Client: The target is a GNAT family acetyltransferase from Paraprevotella.

Target sequence: MEKEEMIRPLGISDMDTVLRIWKTSNLQAHSFVPSGYWERNVELVRKAMSEAEVWIYESDGRIVGFVGLAGDYIAGIFVEMECRSRGIGHALLDFLKKRHRFLLLHVYEKNSRAIAFYRREGFECRDRHVEEDTGEMEWTMAWMKENIPF

Starting minibinder: MNFFINFEGLNRIRRRLRREIDKLKRKLKRMIDNGADPDEVRSIISLLQIFYMLLESLEEEAKKRQ

Predicted starting complex, target first:
């Protein structure tokens, strides 16, 4: 059975779907943050996504994941279906790794599933700090293409 | 999964990175003063280099957006 899979830029018609994925993913993965926080920020995120570099993963005509970037910084990676996250998330990161010499992100320490995913993808935990908006502990993680220790 | 709230975000990311650089520089000084493992010192230096490269590219991107 052949599936149509593609990675493409965010379009205007995708916005409502991507915002739904953004909201539901954060409500599920970040329950330690008050739920109202996500609701209050939907319109800020809509505006930000319309101005940012966002790549969509589409499977059989349906949006099932996306990644947002600011230069070499990953602002977020979101995958709708948990049992397929390793395949879809891998594809999104592989797409980025071909276009970047390094990638950097922050991830909540309590989001152990995301940390495990990033480690499998070759990111390393580099430093830990308290995130100001939520008071939650956060890791800085980085991936380097052809990284040779000094 | 990671979440990014503010896509004025470019400026917020830059501010966050500057604060993190400052904290890492203070950490590095303490590590050196306390005789930390050379590999750990090199790891922090490497991370600082990554932050500076990222910060410079974001500042160039901000200039283009004016």
């Amino acid at each position: 059975m052949e599936k149509e899979e593609m990675i493409r830029p965010l379009g205007i018609s995708d916005m409502d779907t991507v915002l739904r994925i953004w909201k539901t993913s954060n409500l599920q993965a970040h329950s330690f943050v008050p739920s109202g926080y996500w609701e209050r920020n939907v319109e800020l995120v809509r505006k930000a996504m319309s101005e940012a570099e966002v790549w969509i993963y589409e499977s059989d005509g349906r949006i099932v994941g996306f990644v947002g970037l600011a230069g070499d910084y990953i602002a977020g990676i979101f995958v709708e279906m948990e049992c397929r996250s390793r395949g879809i998330g891998h594809a999104l990161l592989d797409f980025l790794k071909k276009r970047h010499r390094f990638l950097l992100l922050h991830v909540y320490e309590k989001n152990s599933r995301a940390i495990a995913f990033y480690r499998r993808e070759g990111f390393e935990c580099r430093d830990r700090h308290v995130e100001e908006d939520t008071g939650e502990m956060e890791w800085t993680m980085a991936w380097m293409k052809e990284n040779i220790p000094f | 999964m990671n979440f990014f709230i503010n896509f004025e975000g470019l400026n917020r990311i830059r501010r966050r990175l500057r604060r993190e650089i400052d904290k890492l520089k203070r950490k590095l000084k303490r590590m050196i003063d306390n005789g930390a493992d050379p590999d750990e010192v090199r790891s922090i230096i490497s991370l600082l280099q990554i932050f500076y490269m990222l910060l410079e590219s974001l500042e160039e991107e901000a200039k283009k957006r004016q």

Consultant: Every structure and outcome here is computed, and none is measured.

Client: What does N2W+I13W+L47K+M53I do to the binder? N2 grazes the target's F78, while I13, L47 and M53 rest on its Y73, R126 and F102, respectively.

Consultant: Computed binding goes down sharply, and no reliable pose emerges. Tryptophan may crowd Y73, or lysine may be repelled by R126, but no single swap can be blamed.

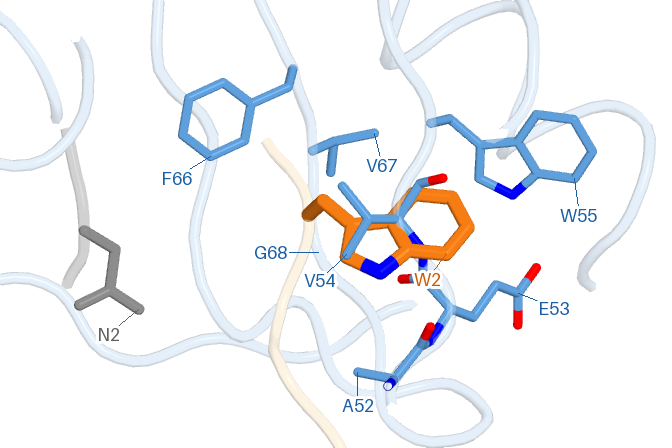
N2W overlaid on the parent's pose near target residues A52, V54 and F66, with the old side chain gray, the new one orange and the target blue. Here and below, any dashes link polar atoms that lie close in one sampled model; the description keeps to bonds found in a majority of the models.

Client: What about E20M+L24F? E20 hydrogen-bonds to the target's H106 and T140, and L24 leans on its D127.

Consultant: That is expected to hurt. M20 lies against T140 without those hydrogen bonds, and F24 stays on D127. The binder's K27 also loses its salt bridge to D127, perhaps because the larger ring disturbs that patch.

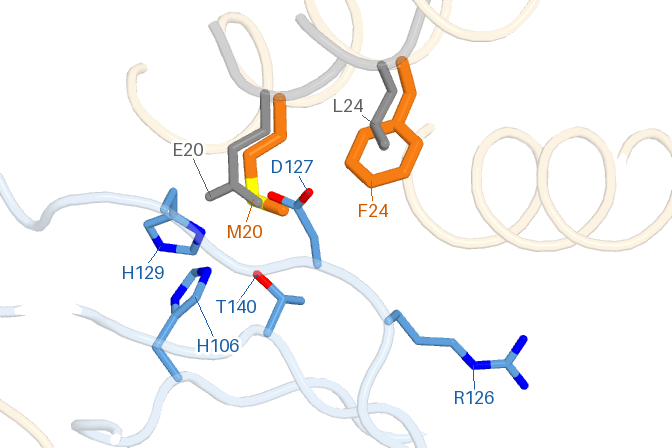
E20M+L24F with target residues H106, D127 and T140.

Client: And E20K+L58I? Besides E20's hydrogen bonds, this involves L58, which sits on the target's A70.

Consultant: It is a poorer predicted binder. K20 touches the target's H106 and bonds to H129, but I58 hardly reaches A70. The binder's K27 again loses its salt bridge, possibly part of the cost.

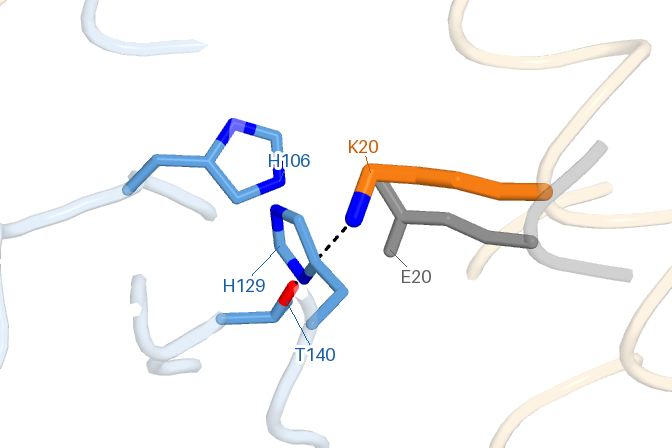
E20K with target residues H106, H129 and T140.

Client: How does M1F+L54D fare? M1 skims the target's F78 and V79, and L54 nestles among its D72, Y73, F102 and L104.

Consultant: It is predicted to diminish binding greatly, leaving no dependable pose. I suspect D54, which would put a negative charge in a mostly hydrophobic patch beside an aspartate.

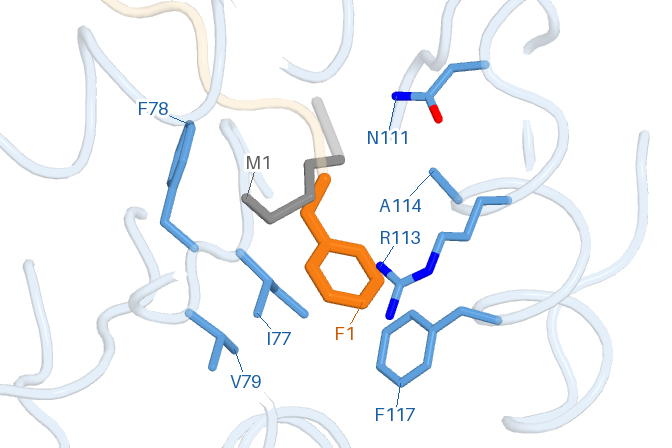
M1F with target residues F78, V79 and R113.

Client: Take R19Y+S43Y. R19 forms a salt bridge with the target's E132, and the backbone of S43 bonds to its R126.

Consultant: This is a much poorer predicted binder. Y43 lies against R126 and bonds to it, but Y19 finds no lasting partner. The binder shifts, pulling its F7 off the target's A48, M49 and A52. Losing both that hydrophobic anchor and a charge pair probably outweighs the gain.

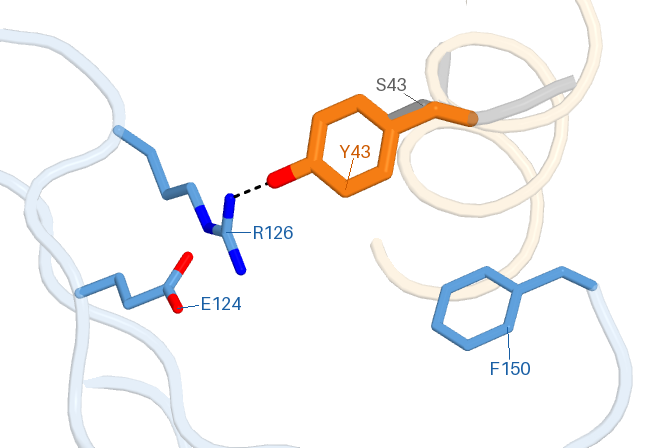
S43Y near target residues E124, R126 and F150, with the old binder overlaid on the new pose.

Client: What of R12E+K27I+R42Q+L58N? R12 and K27 form salt bridges with the target's D133 and D127. R42 brushes its F150, and L58 rests on A70.

Consultant: Computed binding goes down. E12, I27 and Q42 make no stable contact, and N58 only grazes A70. The binder's E20 ends up close to D127, so that acidic spot may have traded attraction for repulsion.

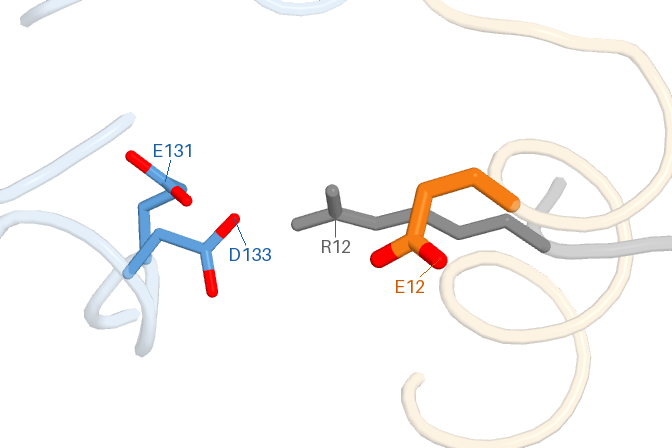
R12E with target residues E131 and D133.

Client: Suppose the variant is E20K+R65L. E20 bonds to the target's H106 and T140, and R65 just reaches its E51.

Consultant: It is expected to hurt. K20 pairs with the target's D127 and bonds to the R128 backbone, while L65 stays marginal. The pose moves and the binder's F7 leaves its hydrophobic patch, which the new salt bridge apparently cannot offset.

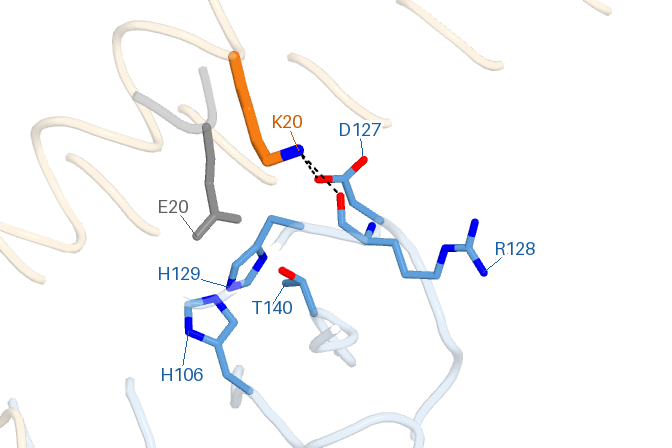
E20K with target residues H106, D127, R128 and T140.

Client: And F7Y+E20D? F7 sits among the target's A48, M49, A52 and A75, and E20 bonds to its H106 and T140.

Consultant: The pair is predicted to diminish binding. The binder shifts, Y7 merely brushes the target's E51, and D20 holds nothing steadily. A hydroxyl may suit that nonpolar patch badly, and aspartate may be too short to reach.

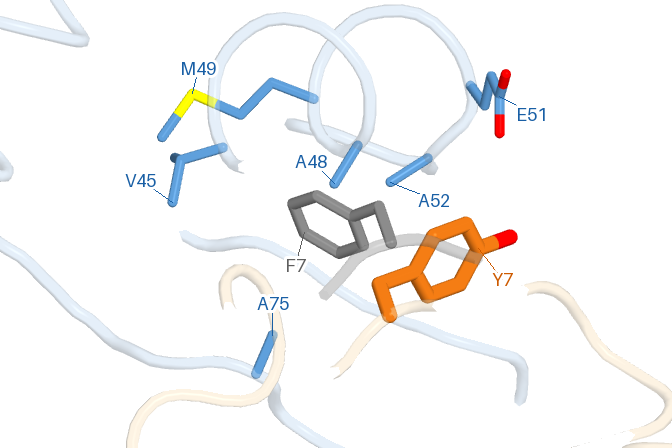
F7Y with target residues A48, M49, E51, A52 and A75.

Client: How about R12H+L58V? R12 pairs with the target's D133, and L58 lies on its A70.

Consultant: Computed binding goes up, so this becomes the parent sequence. H12 gives up the salt bridge, which seems dispensable. V58 stays on A70, the binder's L10 joins it, and its S57 bonds to the target's D72 backbone. Smaller valine may let the helix settle closer, though both added contacts also appear in poorer variants and cannot fully explain the gain.

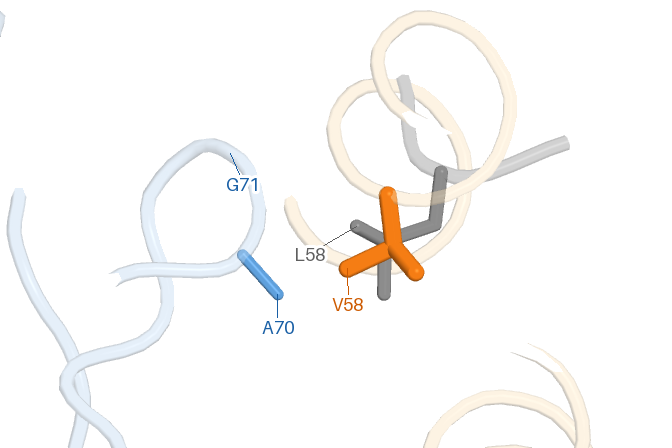
L58V with target residues A70 and G71.

Client: What does F3L+E20D+R42P+I50Y do? F3 grazes the target around F78, and R42 grazes its F150. E20 bonds to its H106, and I50 rests on its F102 and M144.

Consultant: It is expected to hurt badly, and no trustworthy pose remains. Proline could disrupt the binder's second helix, or tyrosine could crowd its site, but the effects can't be separated.

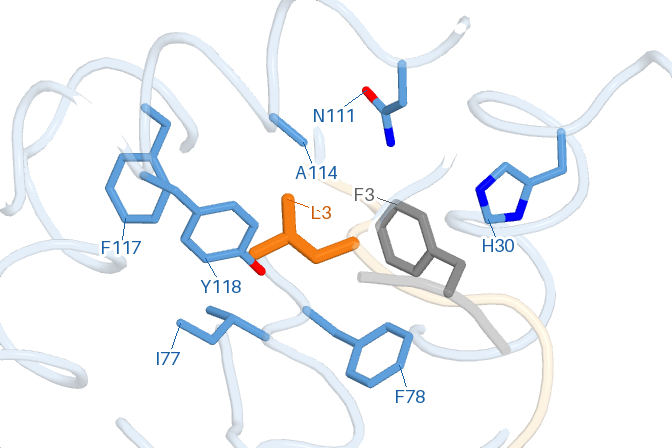
F3L overlaid on the parent's pose near target residues H30, I77, F78 and N111.

Client: Consider F4H+N6G+R19K+L54V. F4 lies on the target's A75, N6 brushes its Y37 and V45, and R19 hardly reaches its E132. L54 contacts its D72, Y73, F102 and L104.

Consultant: This is a better predicted binder and the new parent sequence. The pose shifts. H4 bonds to the target's Y37 and E138, and the backbones of the binder's I5 and G6 bond to the target's W22. K19 forms a salt bridge with E132, and V54 keeps leucine's partners. Glycine's flexibility may help the N-terminal loop settle, though credit belongs to the whole set.

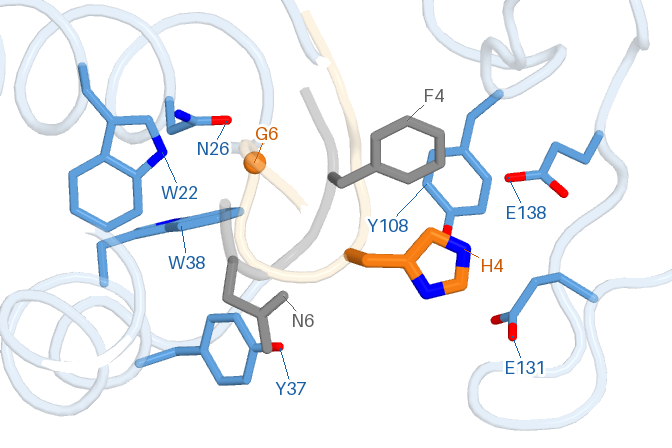
F4H+N6G with target residues W22, Y37, E131 and E138.

Client: What about F3S+G6D? F3 now lies against the target's V33, Y108 and T134, and G6 bonds to its W22.

Consultant: Computed binding holds about level, and the parent sequence stays. S3 only skims the target's D133, while D6 keeps the backbone bond and adds contact with its N26 and F78. Gains and losses may cancel, and glycine doesn't appear essential.

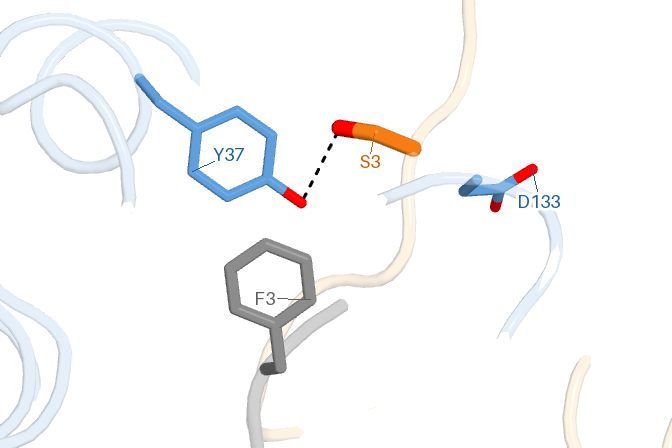
F3S near target residues Y37 and D133, with the old binder overlaid on the new pose.

Client: And I5L+E20L? I5 bonds to the target's W22 and fits against its Y37, N41, L44 and V45. E20 bonds to its H106 and T140.

Consultant: The pair is predicted to boost binding and is carried forward. L5 keeps the same partners. L20 drops the hydrogen bonds and lies against the target's H106 and H129. Leucine may cover those rings well without burying a charge, but variants with methionine there or with leucine differ in other swaps too, so this could be a matter of shape or of L5.

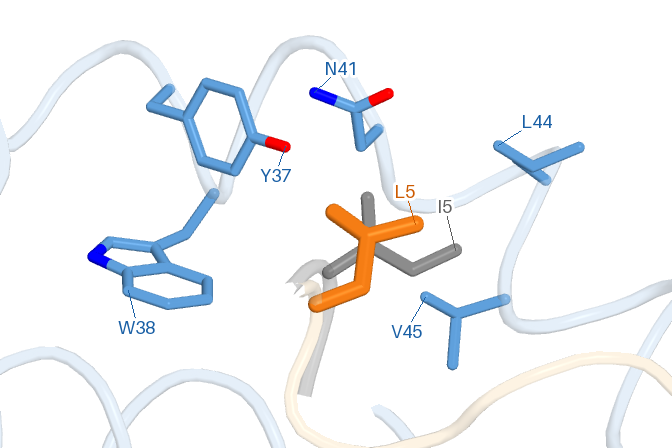
I5L with target residues Y37, N41, L44 and V45.

Client: How does F3K+E61Q fare? F3 touches the target's V33, P34, Y37 and T134, and E61 sits near its similarly charged E53.

Consultant: Predicted binding is essentially unchanged, so neither swap is kept. K3 retains only Y37. Q61 removes the repulsion, bonds to the target's backbone at E51 and G71, and touches A70, perhaps balancing the lost ring.

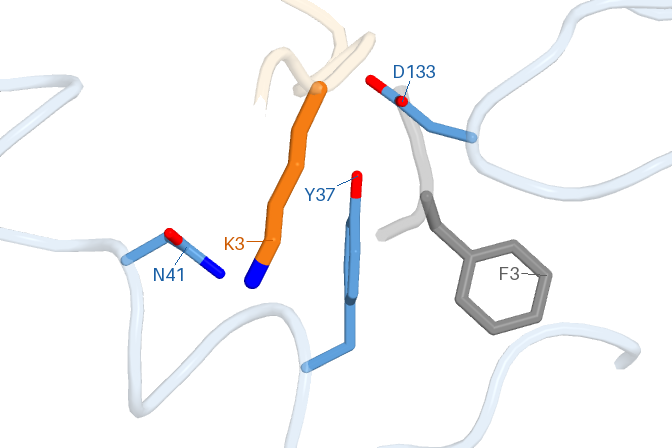
F3K near target residues Y37, N41 and D133, with the old binder overlaid on the new pose.

Client: Take K27Y+L47V. K27 forms a salt bridge with the target's D127, and L47 leans on its R126.

Consultant: Computed binding goes down steeply. V47 still touches R126, but Y27 has no steady partner, and some contacts of the binder's F3, H4 and R16 disappear. The missing charge pair is a likely cause, although valine may also weaken the helix.

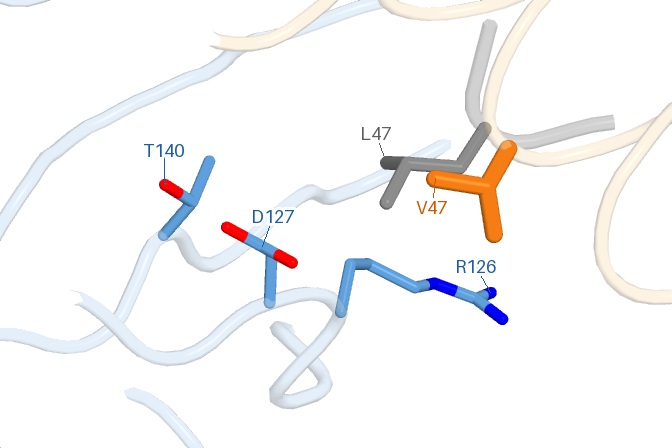
L47V with target residues R126, D127 and T140.

Client: What of I50L+E61Q? I50 rests on the target's M144, and E61 lies near its E53.

Consultant: It is expected to make little difference and isn't kept. L50 adds the target's F102 and L104, and Q61 again bonds to the backbone at E51 and G71. The binder's H4 and R16 lose hydrogen bonds, which may offset those gains.

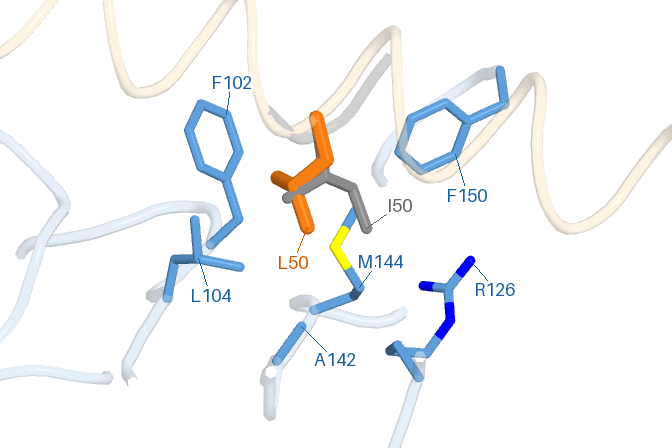
I50L with target residues F102, L104 and M144.

Client: And N2Q+L10I+R16K+Q49D? N2 bonds to the target's D133 backbone, L10 sits on its A70, and Q49 on its F150. R16 bonds to its Y73 and H106 and pairs with E138.

Consultant: It is a comparable predicted binder, so the parent sequence stands. Q2 and D49 lose their partners, and I10 stays on A70. K16 drops the hydrogen bonds but keeps the salt bridge and still lies against H106, suggesting those matter more.

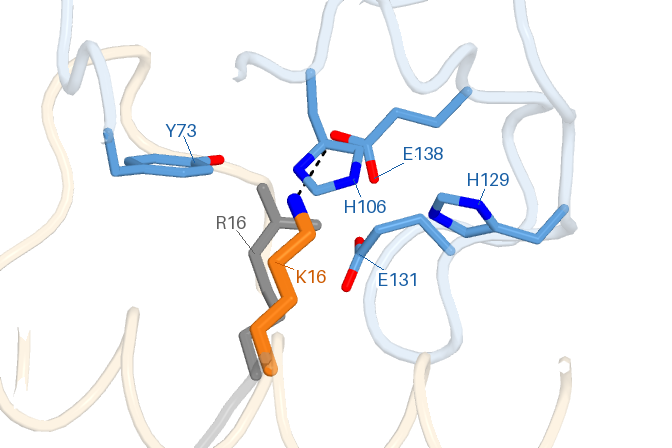
R16K with target residues Y73, H106 and E138.

Client: What does F3K+H4P+L5I+I50L do? F3 covers the target's V33, P34, Y37 and T134, and H4 contacts its Y108 and E131. L5 bonds to its W22 and lies along Y37, N41, L44 and V45, while I50 touches M144.

Consultant: Computed binding stays much the same, and nothing is adopted. K3 and I5 make only glancing contact, P4 rests on the target's Y108 and T134, and L50 again adds F102 and L104. The contacts don't readily explain why loosening the loop costs so little.

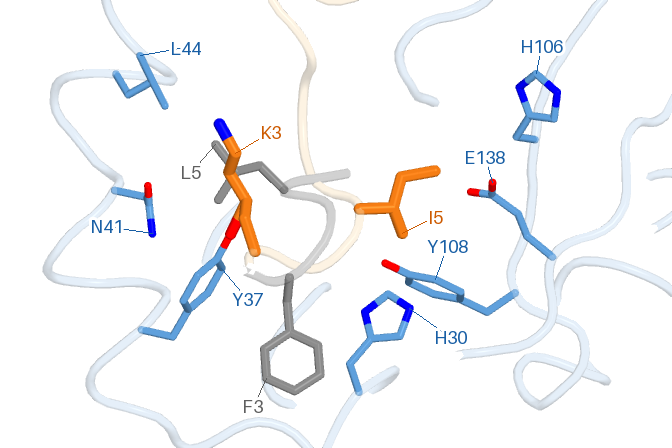
L5I+F3K with target residues Y37, N41, L44 and Y108.

Client: Which design is best overall?

Consultant: The one carrying F4H+I5L+N6G+R12H+R19K+E20L+L54V+L58V, a far better predicted binder than the start.

Its sequence: MNFHLGFEGLNHIRRRLRKLIDKLKRKLKRMIDNGADPDEVRSIISLLQIFYMVLESVEEEAKKRQ

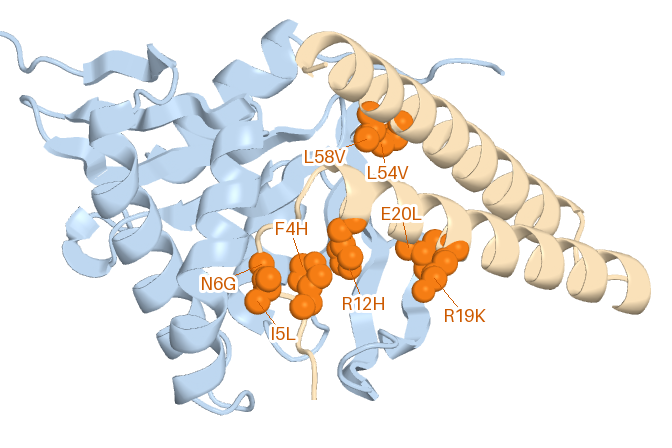
The final complex, with the target pale blue, the binder pale orange and side chains that differ from the start as orange spheres.

Client: So what does this target want from a binder?

Consultant: The predictions favor hydrophobic anchors with positive charges alongside, though every variant combines swaps, so single preferences are inferences. In the binder's loop, they favor F7 against the target's A48, M49, A52 and F66, and leucine at 5, its backbone bonded to the target's W22. Position 3 is tolerant.

On the binder's helices, they favor leucine at 20 against the target's histidines, L47 on its R126, and F51 on its L104. Leucine or isoleucine suits 50, and compact valines suit 54 and 58. Positive side chains at 16, 19 and 27 meet the target's E138, E132 and D127, while the one at 12 is expendable.

They argue against tyrosine at 7, aspartate at 54, lysine or aspartate at 20, proline within a helix, and giving up K27 or L47.